# Design review of a nanobody against ENPP4

Target, human ENPP4 (UniProt Q9Y6X5): LPPKLLLVSFDGFRADYLKNYEFPHLQNFIKEGVLVEHVKNVFITKTFPNHYSIVTGLYEESHGIVANSMYDAVTKKHFSDSNDKDPFWWNEAVPIWVTNQLQENRSSAAAMWPGTDVPIHDTISSYFMNYNSSVSFEERLNNITMWLNNSNPPVTFATLYWEEPDASGHKYGPEDKENMSRVLKKIDDLIGDLVQRLKMLGLWENLNVIITSDHGMTQCSQDRLINLDSCIDHSYYTLIDLSPVAAILPKINRTEVYNKLKNCSPHMNVYLKEDIPNRFYYQHNDRIQPIILVADEGWTIVLNESSQKLGDHGYDNSLPSMHPFLAAHGPAFHKGYKHSTINIVDIYPMMCHILGLKPHPNNGTFGHTKCLLVDQWCI

Starting nanobody, numbered sequentially along the chain: EVQLVESGGGVVQPGRSLRLSCAASGFTVSSNWMSWVRQAPGKGLEWIGDIYYGGSRFYNPSLKSLVTISRDDSTNTLYLQMNSLRAEDTAIYYCAKAKDYEIAFDIWGKGTLVTVSS

Backbone model:
Amino acid sequence: LPPKLLLVSFDGFRADYLKNYEFPHLQNFIKEGVLVEHVKNVFITKTFPNHYSIVTGLYEESHGIVANSMYDAVTKKHFSDSNDKDPFWWNEAVPIWVTNQLQENRSSAAAMWPGTDVPIHDTISSYFMNYNSSVSFEERLNNITMWLNNSNPPVTFATLYWEEPDASGHKYGPEDKENMSRVLKKIDDLIGDLVQRLKMLGLWENLNVIITSDHGMTQCSQDRLINLDSCIDHSYYTLIDLSPVAAILPKINRTEVYNKLKNCSPHMNVYLKEDIPNRFYYQHNDRIQPIILVADEGWTIVLNESSQKLGDHGYDNSLPSMHPFLAAHGPAFHKGYKHSTINIVDIYPMMCHILGLKPHPNNGTFGHTKCLLVDQWCI
Amino acid sequence: EVQLVESGGGVVQPGRSLRLSCAASGFTVSSNWMSWVRQAPGKGLEWIGDIYYGGSRFYNPSLKSLVTISRDDSTNTLYLQMNSLRAEDTAIYYCAKAKDYEIAFDIWGKGTLVTVSS
Repeated sequence: LPPKLLLVSFDGFRADYLKNYEFPHLQNFIKEGVLVEHVKNVFITKTFPNHYSIVTGLYEESHGIVANSMYDAVTKKHFSDSNDKDPFWWNEAVPIWVTNQLQENRSSAAAMWPGTDVPIHDTISSYFMNYNSSVSFEERLNNITMWLNNSNPPVTFATLYWEEPDASGHKYGPEDKENMSRVLKKIDDLIGDLVQRLKMLGLWENLNVIITSDHGMTQCSQDRLINLDSCIDHSYYTLIDLSPVAAILPKINRTEVYNKLKNCSPHMNVYLKEDIPNRFYYQHNDRIQPIILVADEGWTIVLNESSQKLGDHGYDNSLPSMHPFLAAHGPAFHKGYKHSTINIVDIYPMMCHILGLKPHPNNGTFGHTKCLLVDQWCI
Repeated sequence: EVQLVESGGGVVQPGRSLRLSCAASGFTVSSNWMSWVRQAPGKGLEWIGDIYYGGSRFYNPSLKSLVTISRDDSTNTLYLQMNSLRAEDTAIYYCAKAKDYEIAFDIWGKGTLVTVSS
């Protein structure tokens, strides 16, 4: 009886891939549901921060996952994609799967979504997979659909995460039409598998499904490198994160480190923490370092080494190349409706509405997504 | 001309393995929902398993440990690997193409007979 929602992320799915490549299965999904052509994500436009923003409705400074690599000066703890399981990092917010499963007669399931294999506020998703990038989409799909179909108490909120097209976007760059066409066709076929499996299990008609992503991808080049070693000696700072947003912890006077960096490259902005533009909502957390460096689109900050990446993300969230899309289908959503833009933080209050959950305080605006929903006045 | 042609059947001893092939023409097996189905003598059709658009596979629970479906995009061929064959696996084996976005099969092969006997 309670409404059900499956949230799916294909990592690094740039919004304009939809118009530049063929997606027969995704287009059929959109035709029967809704599309948001651009989702304005949060700065920095990296995987962990944006996935947590989707499920909390919070800017990074508020939910505490401020980058893929972090350092907390009070506790001396380090966070990375290979060292992400300490609940300390995740406990500054309450993700929707925790709120959901604390409701009477509800459970949550997760297939690889960031943070779902961590006990957050002493609560871990009722059904989950420990993260392992080697697990096939087939296995993730089998587990998530089995849990949606056969669990008591019923799974009412489920997540599914897939690493592509992000991995291939880094490897080939978004401008490699031949390789990206092959990669994106495979992803469209996997969306077909998802939809067909839901139909075969009798779930399709009564399940709300959101397909979205965390960020886009931009082309990089060996001709667009910023060599940090040419501007400042390693002994003056600790490097917490490198590119395209470098996080600098000074070992000497902060102003002195800033002065060494400020003229390093015309393709990089250097900010003292208090001078970070307000529009980034990226200042009020101790995990944000005293100096950050923000490379221009397509530029790579390096330590006197060539970059192997041909595509990257993490840049200014105003850049269209950093924006993903959102598509949705199900009883809560209109059929055949297109919407131009929402903020990524708006997804959380919309999901809470669909599930009948009281949202925690957040940065989303429910009004931005009202027009997607059949039970709301669109004005 | 859309066509499916099964092959690889024959007489096989219990406990042995057998791989059936299904050659497709007029469409590609990749990016299509394909199925294997069998019919034992005097019995109705029994679904064996599917391979979906992106290669996800789902099997009849009673057969799951005994069979594997695969496809080879370069030869446009669907395969059924059957292991630990038993006398009750004697049947005509069909491949089928599912109708897009529906729970129905619209193209069938003529089948290949597998007889499991000592």

All structures and binding effects described here were computed, not measured.

## CDR2 at the target helices, and the base of CDR3

Step 1 mutated binder Tyr52 to Thr and Ser56 to His, and the pair was predicted to underperform the starting design by a wide margin. Tyr52 had rested against target Asp193, Gln196 and Arg197, while Ser56 had hydrogen-bonded to that aspartate through both backbone and side chain. The mutant had no reliable pose, perhaps from losing the ring, crowding the serine's site, or both.

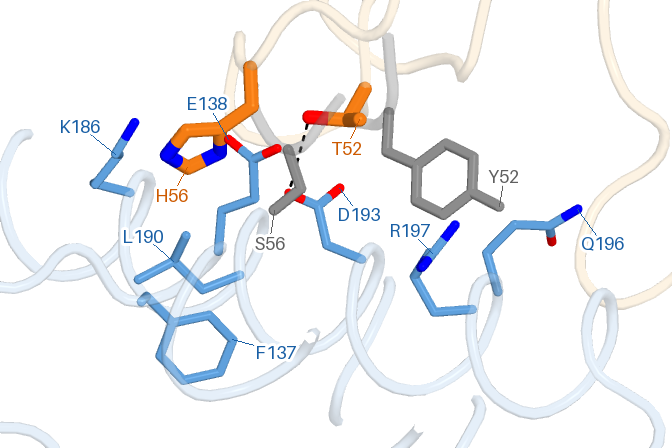
Binder Tyr52 to Thr and Ser56 to His near target Glu138, Asp193 and Arg197, with old side chains gray, new ones orange and target residues blue. Each close-up shows one of several predicted models, with close polar atoms joined by dashes; the discussion ignores those that don't recur across predictions.

In step 2, binder Ala98 to Gly with Lys99 to Ser made predicted binding stronger, and this design became the incumbent. Neither position had held a steady contact, and Ser99 only grazed target Gln196, so the benefit was probably indirect. Binder Trp33 and the Glu102 backbone gained hydrogen bonds to Gln196, and the Tyr101 backbone gained one to target Lys199. Binder Ser31 lost its bonds to target Lys185 and Asp189.

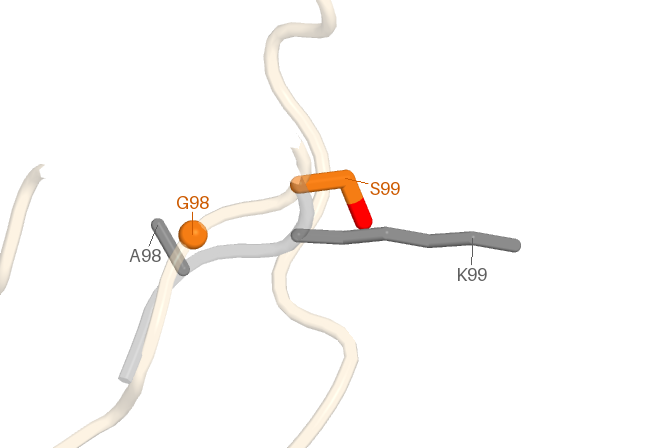
Binder Ala98 to Gly and Lys99 to Ser, with no target residue near enough to draw.

For step 3, binder Asp50 to Ile and Tyr53 to Asn, the computed call was that binding fell sharply. Asp50 had only brushed target Met200, whereas Tyr53 had covered target His25, Asp189 and Gly192. No dependable complex emerged. Losing that aromatic surface was a plausible cause, but the two mutations were not separated.

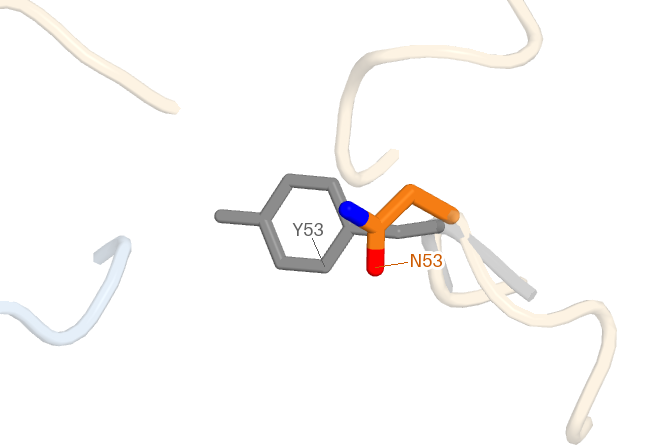
Binder Tyr53 to Asn, with the old binder overlaid on the new pose and no target residue in drawing range.

Step 4 changed binder Ser99 to Lys and Asp100 to Gly, and the modelled consequence for complex formation was a gain, so both were kept. Lys99 made no steady contact, and position 100 still only skimmed target Gln196. Binder Tyr53 gained packing and a hydrogen bond there, while the three bonds acquired in step 2 disappeared. This exchange did not clearly explain the improvement.

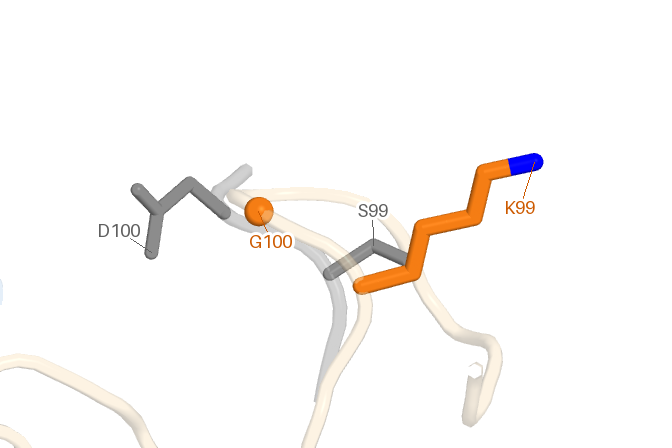
Binder Ser99 to Lys and Asp100 to Gly, with no target residue close enough to show.

## CDR3 along target Gln196, Lys199 and Met200

Compared with the incumbent, the step 5 binder, carrying Tyr101 to Ser and Ile103 to Tyr, lost predicted affinity. Tyr101 had hydrogen-bonded to target His25 and lain against His25, Asn28 and Lys199. Serine bonded to Lys199 but reached neither of the others. Position 103 met target Met200 either way, making the missing ring at 101 the likelier cause.

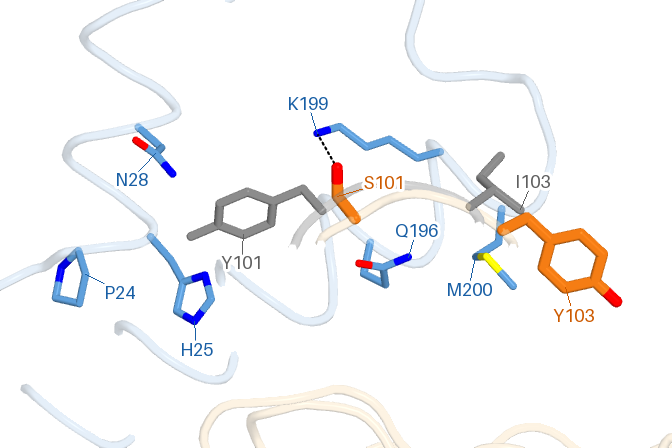
Binder Tyr101 to Ser and Ile103 to Tyr beside target His25, Asn28, Lys199 and Met200.

Step 6, binder Lys99 to Pro and Gly100 to Asp, stood far below the incumbent in the prediction. Neither old residue had offered much contact, yet the mutant could not be placed with confidence. Since earlier designs had accommodated Asp100, a loop distorted by proline's rigid backbone seemed the better explanation.

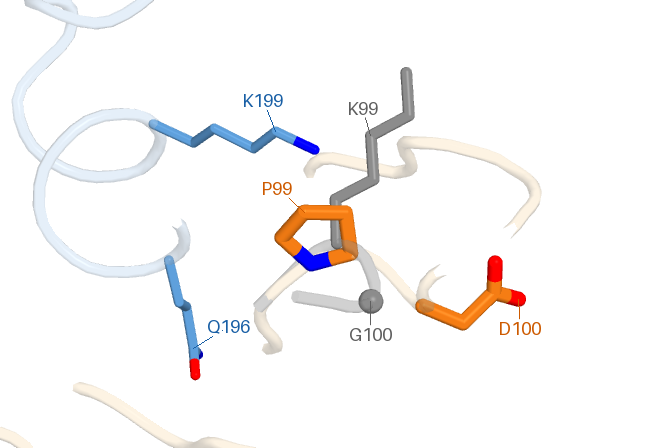
Binder Lys99 to Pro and Gly100 to Asp near target Gln196 and Lys199, with the old binder overlaid on the new pose.

In step 7, binder Ser31 to Asp, Gly100 to Asp and Ile103 to Lys made predicted binding slightly stronger, and all three were carried forward. Asp31 formed a salt bridge with target Lys185 where serine had lacked a steady partner. Position 100 stayed marginal, and Lys103 preserved the packing against target Met200. The step 2 hydrogen bonds returned, while binder Tyr53 let go of target Gln196 and binder Gly55 of target Asp193. No single mutation could be credited.

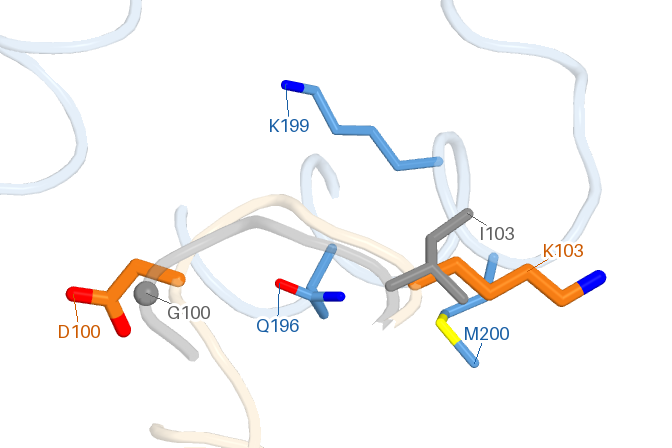
Binder Gly100 to Asp and Ile103 to Lys beside target Gln196, Lys199 and Met200.

## CDR2 and the Met200 edge

The call for step 8, binder Ser56 to Thr and Lys103 to Arg, was essentially flat predicted binding, and the incumbent stayed. Threonine, which retains a hydroxyl, reproduced serine's contacts with target Glu138 and Asp193, and arginine met target Met200 as lysine had. Binder Arg57 lost its packing against Glu138.

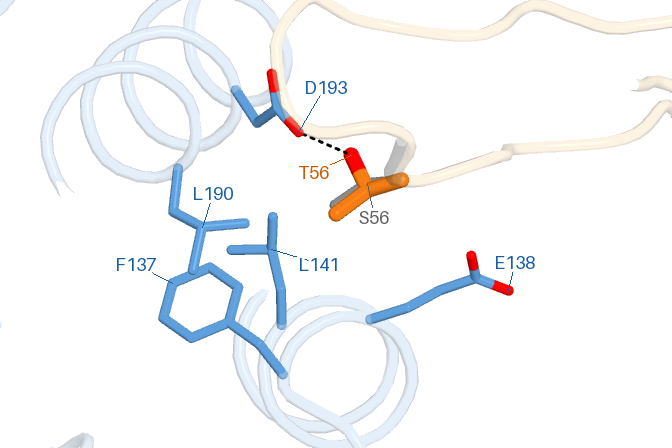
Binder Ser56 to Thr among target Phe137, Glu138, Leu141, Leu190 and Asp193.

Step 9 took binder Asp50 to Glu and Asp100 to Asn, and the computed effect on complex formation was a large loss. The aspartates had scarcely reached target Met200 and Gln196, respectively, so their contacts did not explain why no trustworthy pose remained. Together with step 3, this hinted at a structural role for Asp50.

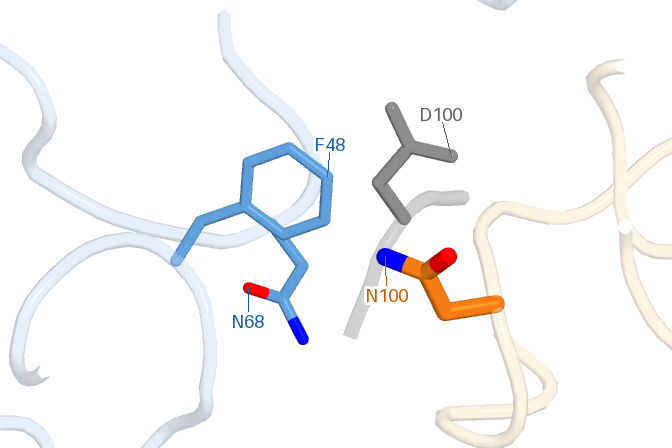
Binder Asp100 to Asn near target Phe48 and Asn68, with the old binder overlaid on the new pose.

Relative to the incumbent, the step 10 binder, with Lys99 to Gln and Lys103 to Arg, showed about the same predicted affinity and was not kept. Position 99 remained at the fringe of target Gln196. Arg103 added packing against target Lys199 and a hydrogen bond to the Met200 backbone, and CDR2 regained the contacts lost in step 7. Binder Tyr101 stopped packing against target His25, possibly offsetting these additions.

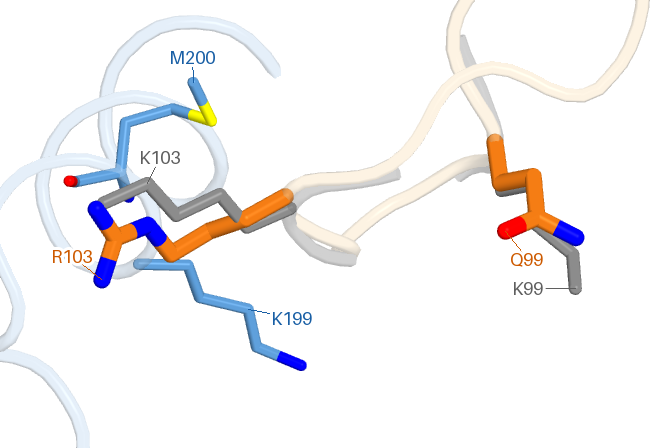
Binder Lys99 to Gln and Lys103 to Arg with target Lys199 and Met200.

## The residues around target Gln196

Step 11, binder Tyr53 to Trp and Lys103 to Arg, roughly matched the incumbent in the prediction and did not replace it. Tryptophan kept tyrosine's contacts with target His25, Asp189, Gly192 and Asp193 and also reached Gln196, while arginine again extended to target Lys199. Position 53 appeared to have room for a larger aromatic ring.

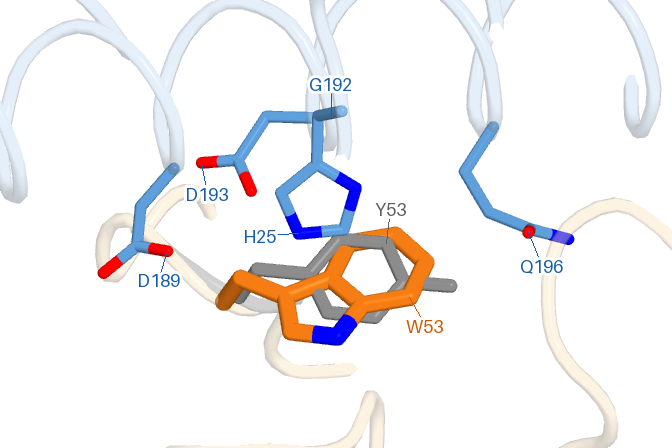
Binder Tyr53 to Trp against target His25, Asp189, Gly192, Asp193 and Gln196.

In step 12, binder Trp33 to Asn alone made predicted binding far weaker. The indole had hydrogen-bonded to target Gln196 and pressed against both Gln196 and Met200. With asparagine, no convincing pose was found, suggesting that a small polar group could not replace the ring's reach and broad surface.

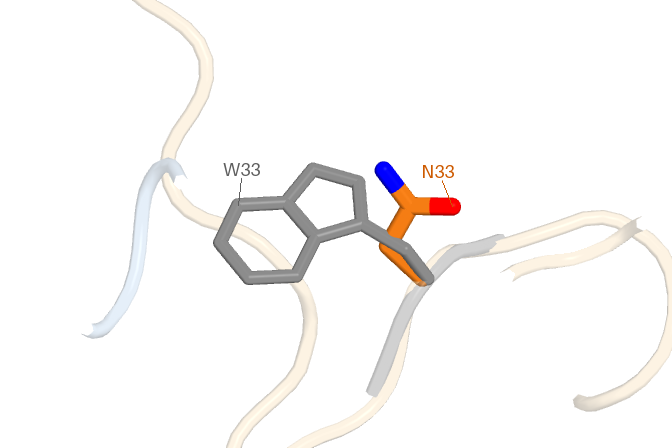
Binder Trp33 to Asn, with the old binder overlaid on the new pose and no target residue near enough to draw.

For step 13, binder Glu102 to Thr, the computed call was that binding rose slightly, giving a new incumbent. Both residues bonded to target Gln196 through the backbone, but binder Tyr53 now recovered its packing and hydrogen bond to that glutamine. The shorter, uncharged side chain may have helped the loops settle around it.

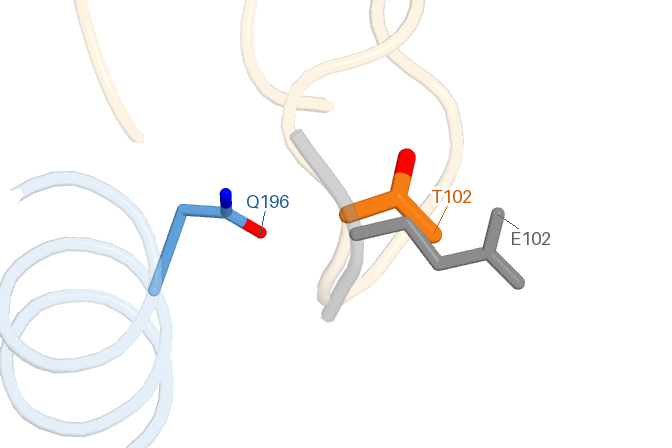
Binder Glu102 to Thr beside target Gln196.

Step 14 combined binder Tyr53 to Trp, Asp100 to Asn and Thr102 to Glu, and the modelled result for complex formation was a loss. Tryptophan kept the packing but lacked tyrosine's hydrogen bond to target Gln196, while contacts at 100 and 102 were unchanged. Binder Lys103 gained a bond to the target Met200 backbone, and binder Tyr101 lost packing against target His25. Undoing step 13 probably contributed. The pose survived Asn100, pointing further toward Glu50 as the problem in step 9.

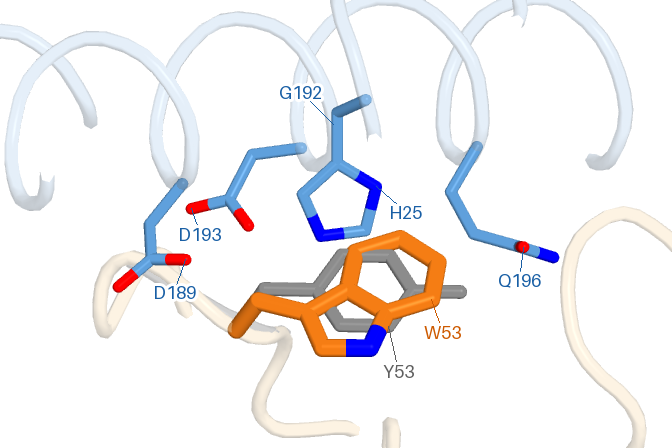
Binder Tyr53 to Trp amid target His25, Asp189, Asp193 and Gln196.

## CDR1 and the two ends of the target helix

Compared with the incumbent, the step 15 binder, carrying Ser30 to Glu, Thr102 to Glu and Lys103 to Arg, had lower predicted affinity. Ser30 had made no steady contact, whereas glutamate brought a negative charge close to target Asp189. Binder Tyr53 also lost its hold on target Gln196. Repulsion and the reversal at 102 may both have mattered, despite arginine's added contacts with target Lys199 and Met200.

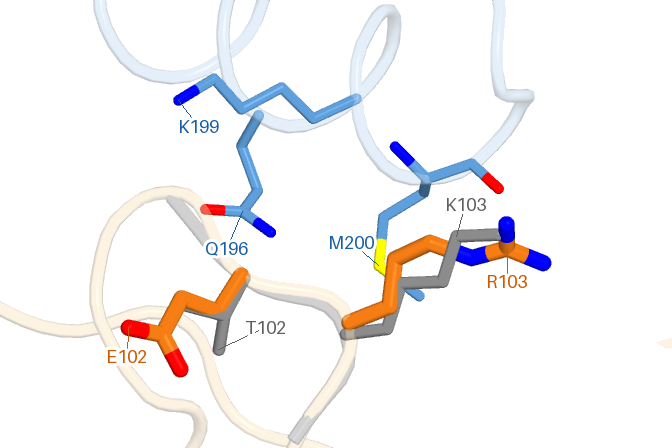
Binder Thr102 to Glu and Lys103 to Arg beside target Gln196, Lys199 and Met200.

Step 16 tested binder Lys103 to Arg alone, and it was predicted to stand about level with the incumbent, which was retained. Arginine kept the packing against target Met200 and added hydrogen bonds to the Lys199 and Met200 backbone, while binder Tyr53 lost its bond to target Gln196. Extra bonds at this edge brought no net modelled benefit.

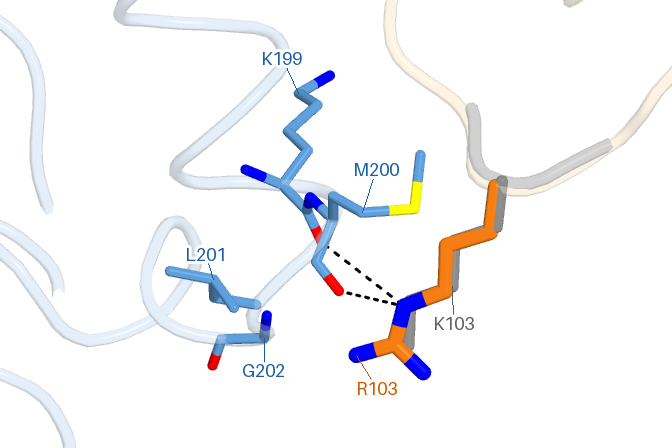
Binder Lys103 to Arg near target Lys199, Met200, Leu201 and Gly202.

In step 17, binder Asp31 to Phe with Trp33 to His made predicted binding much weaker. Phenylalanine lay against target Lys185, which Asp31 by then only grazed, and histidine kept tryptophan's types of contact with target Gln196 and Met200. Binder Tyr101 gained packing against Gln196 but lost it at target His25 and Asn28, along with its backbone bond to Lys199. The smaller ring may have supported CDR3 less well, although Phe31 could have shared the blame.

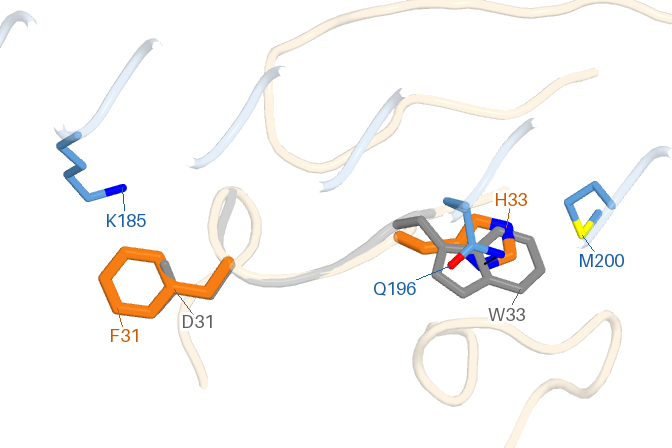
Binder Asp31 to Phe and Trp33 to His with target Lys185, Gln196 and Met200.

## The whole interface

The best design came from step 13 and was predicted to bind far better than the start, with a confidently modelled interface. Its net mutations were Ser31 to Asp, Ala98 to Gly, Glu102 to Thr and Ile103 to Lys.

Final nanobody: EVQLVESGGGVVQPGRSLRLSCAASGFTVSDNWMSWVRQAPGKGLEWIGDIYYGGSRFYNPSLKSLVTISRDDSTNTLYLQMNSLRAEDTAIYYCAKGKDYTKAFDIWGKGTLVTVSS

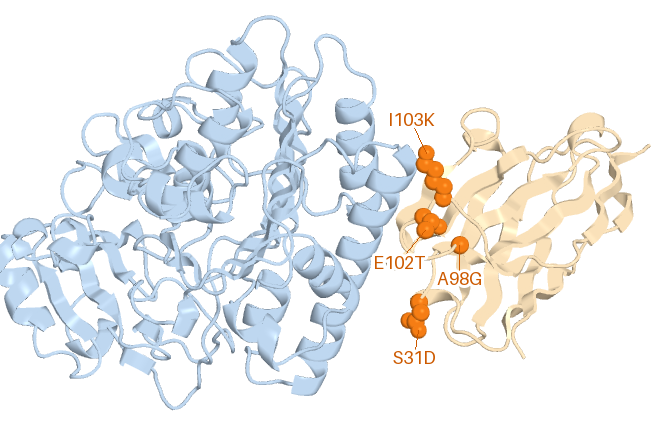
The final complex, with the target pale blue, the binder pale orange and side chains that differ from the start as orange spheres.

The predictions favored large aromatics at binder positions 33, 52, 53 and 101, gathered around the target helix bearing Asp193, Gln196 and Met200, although only Trp33 was tested alone. They also favored a small hydroxyl side chain at 56, facing Asp193. Binder Arg57, paired with target Glu138, and binder Phe58, against target Leu141, Asn142 and Arg197, were never varied.

The computed gains came from around this core, in designs with glycine at binder position 98, threonine at 102 and a long side chain at 103, where lysine and arginine served about equally. The predictions argued against shrinking the aromatics and, less certainly because the mutations came in groups, against replacing Asp50, putting proline at 99 or placing an acid at 30 beside target Asp189.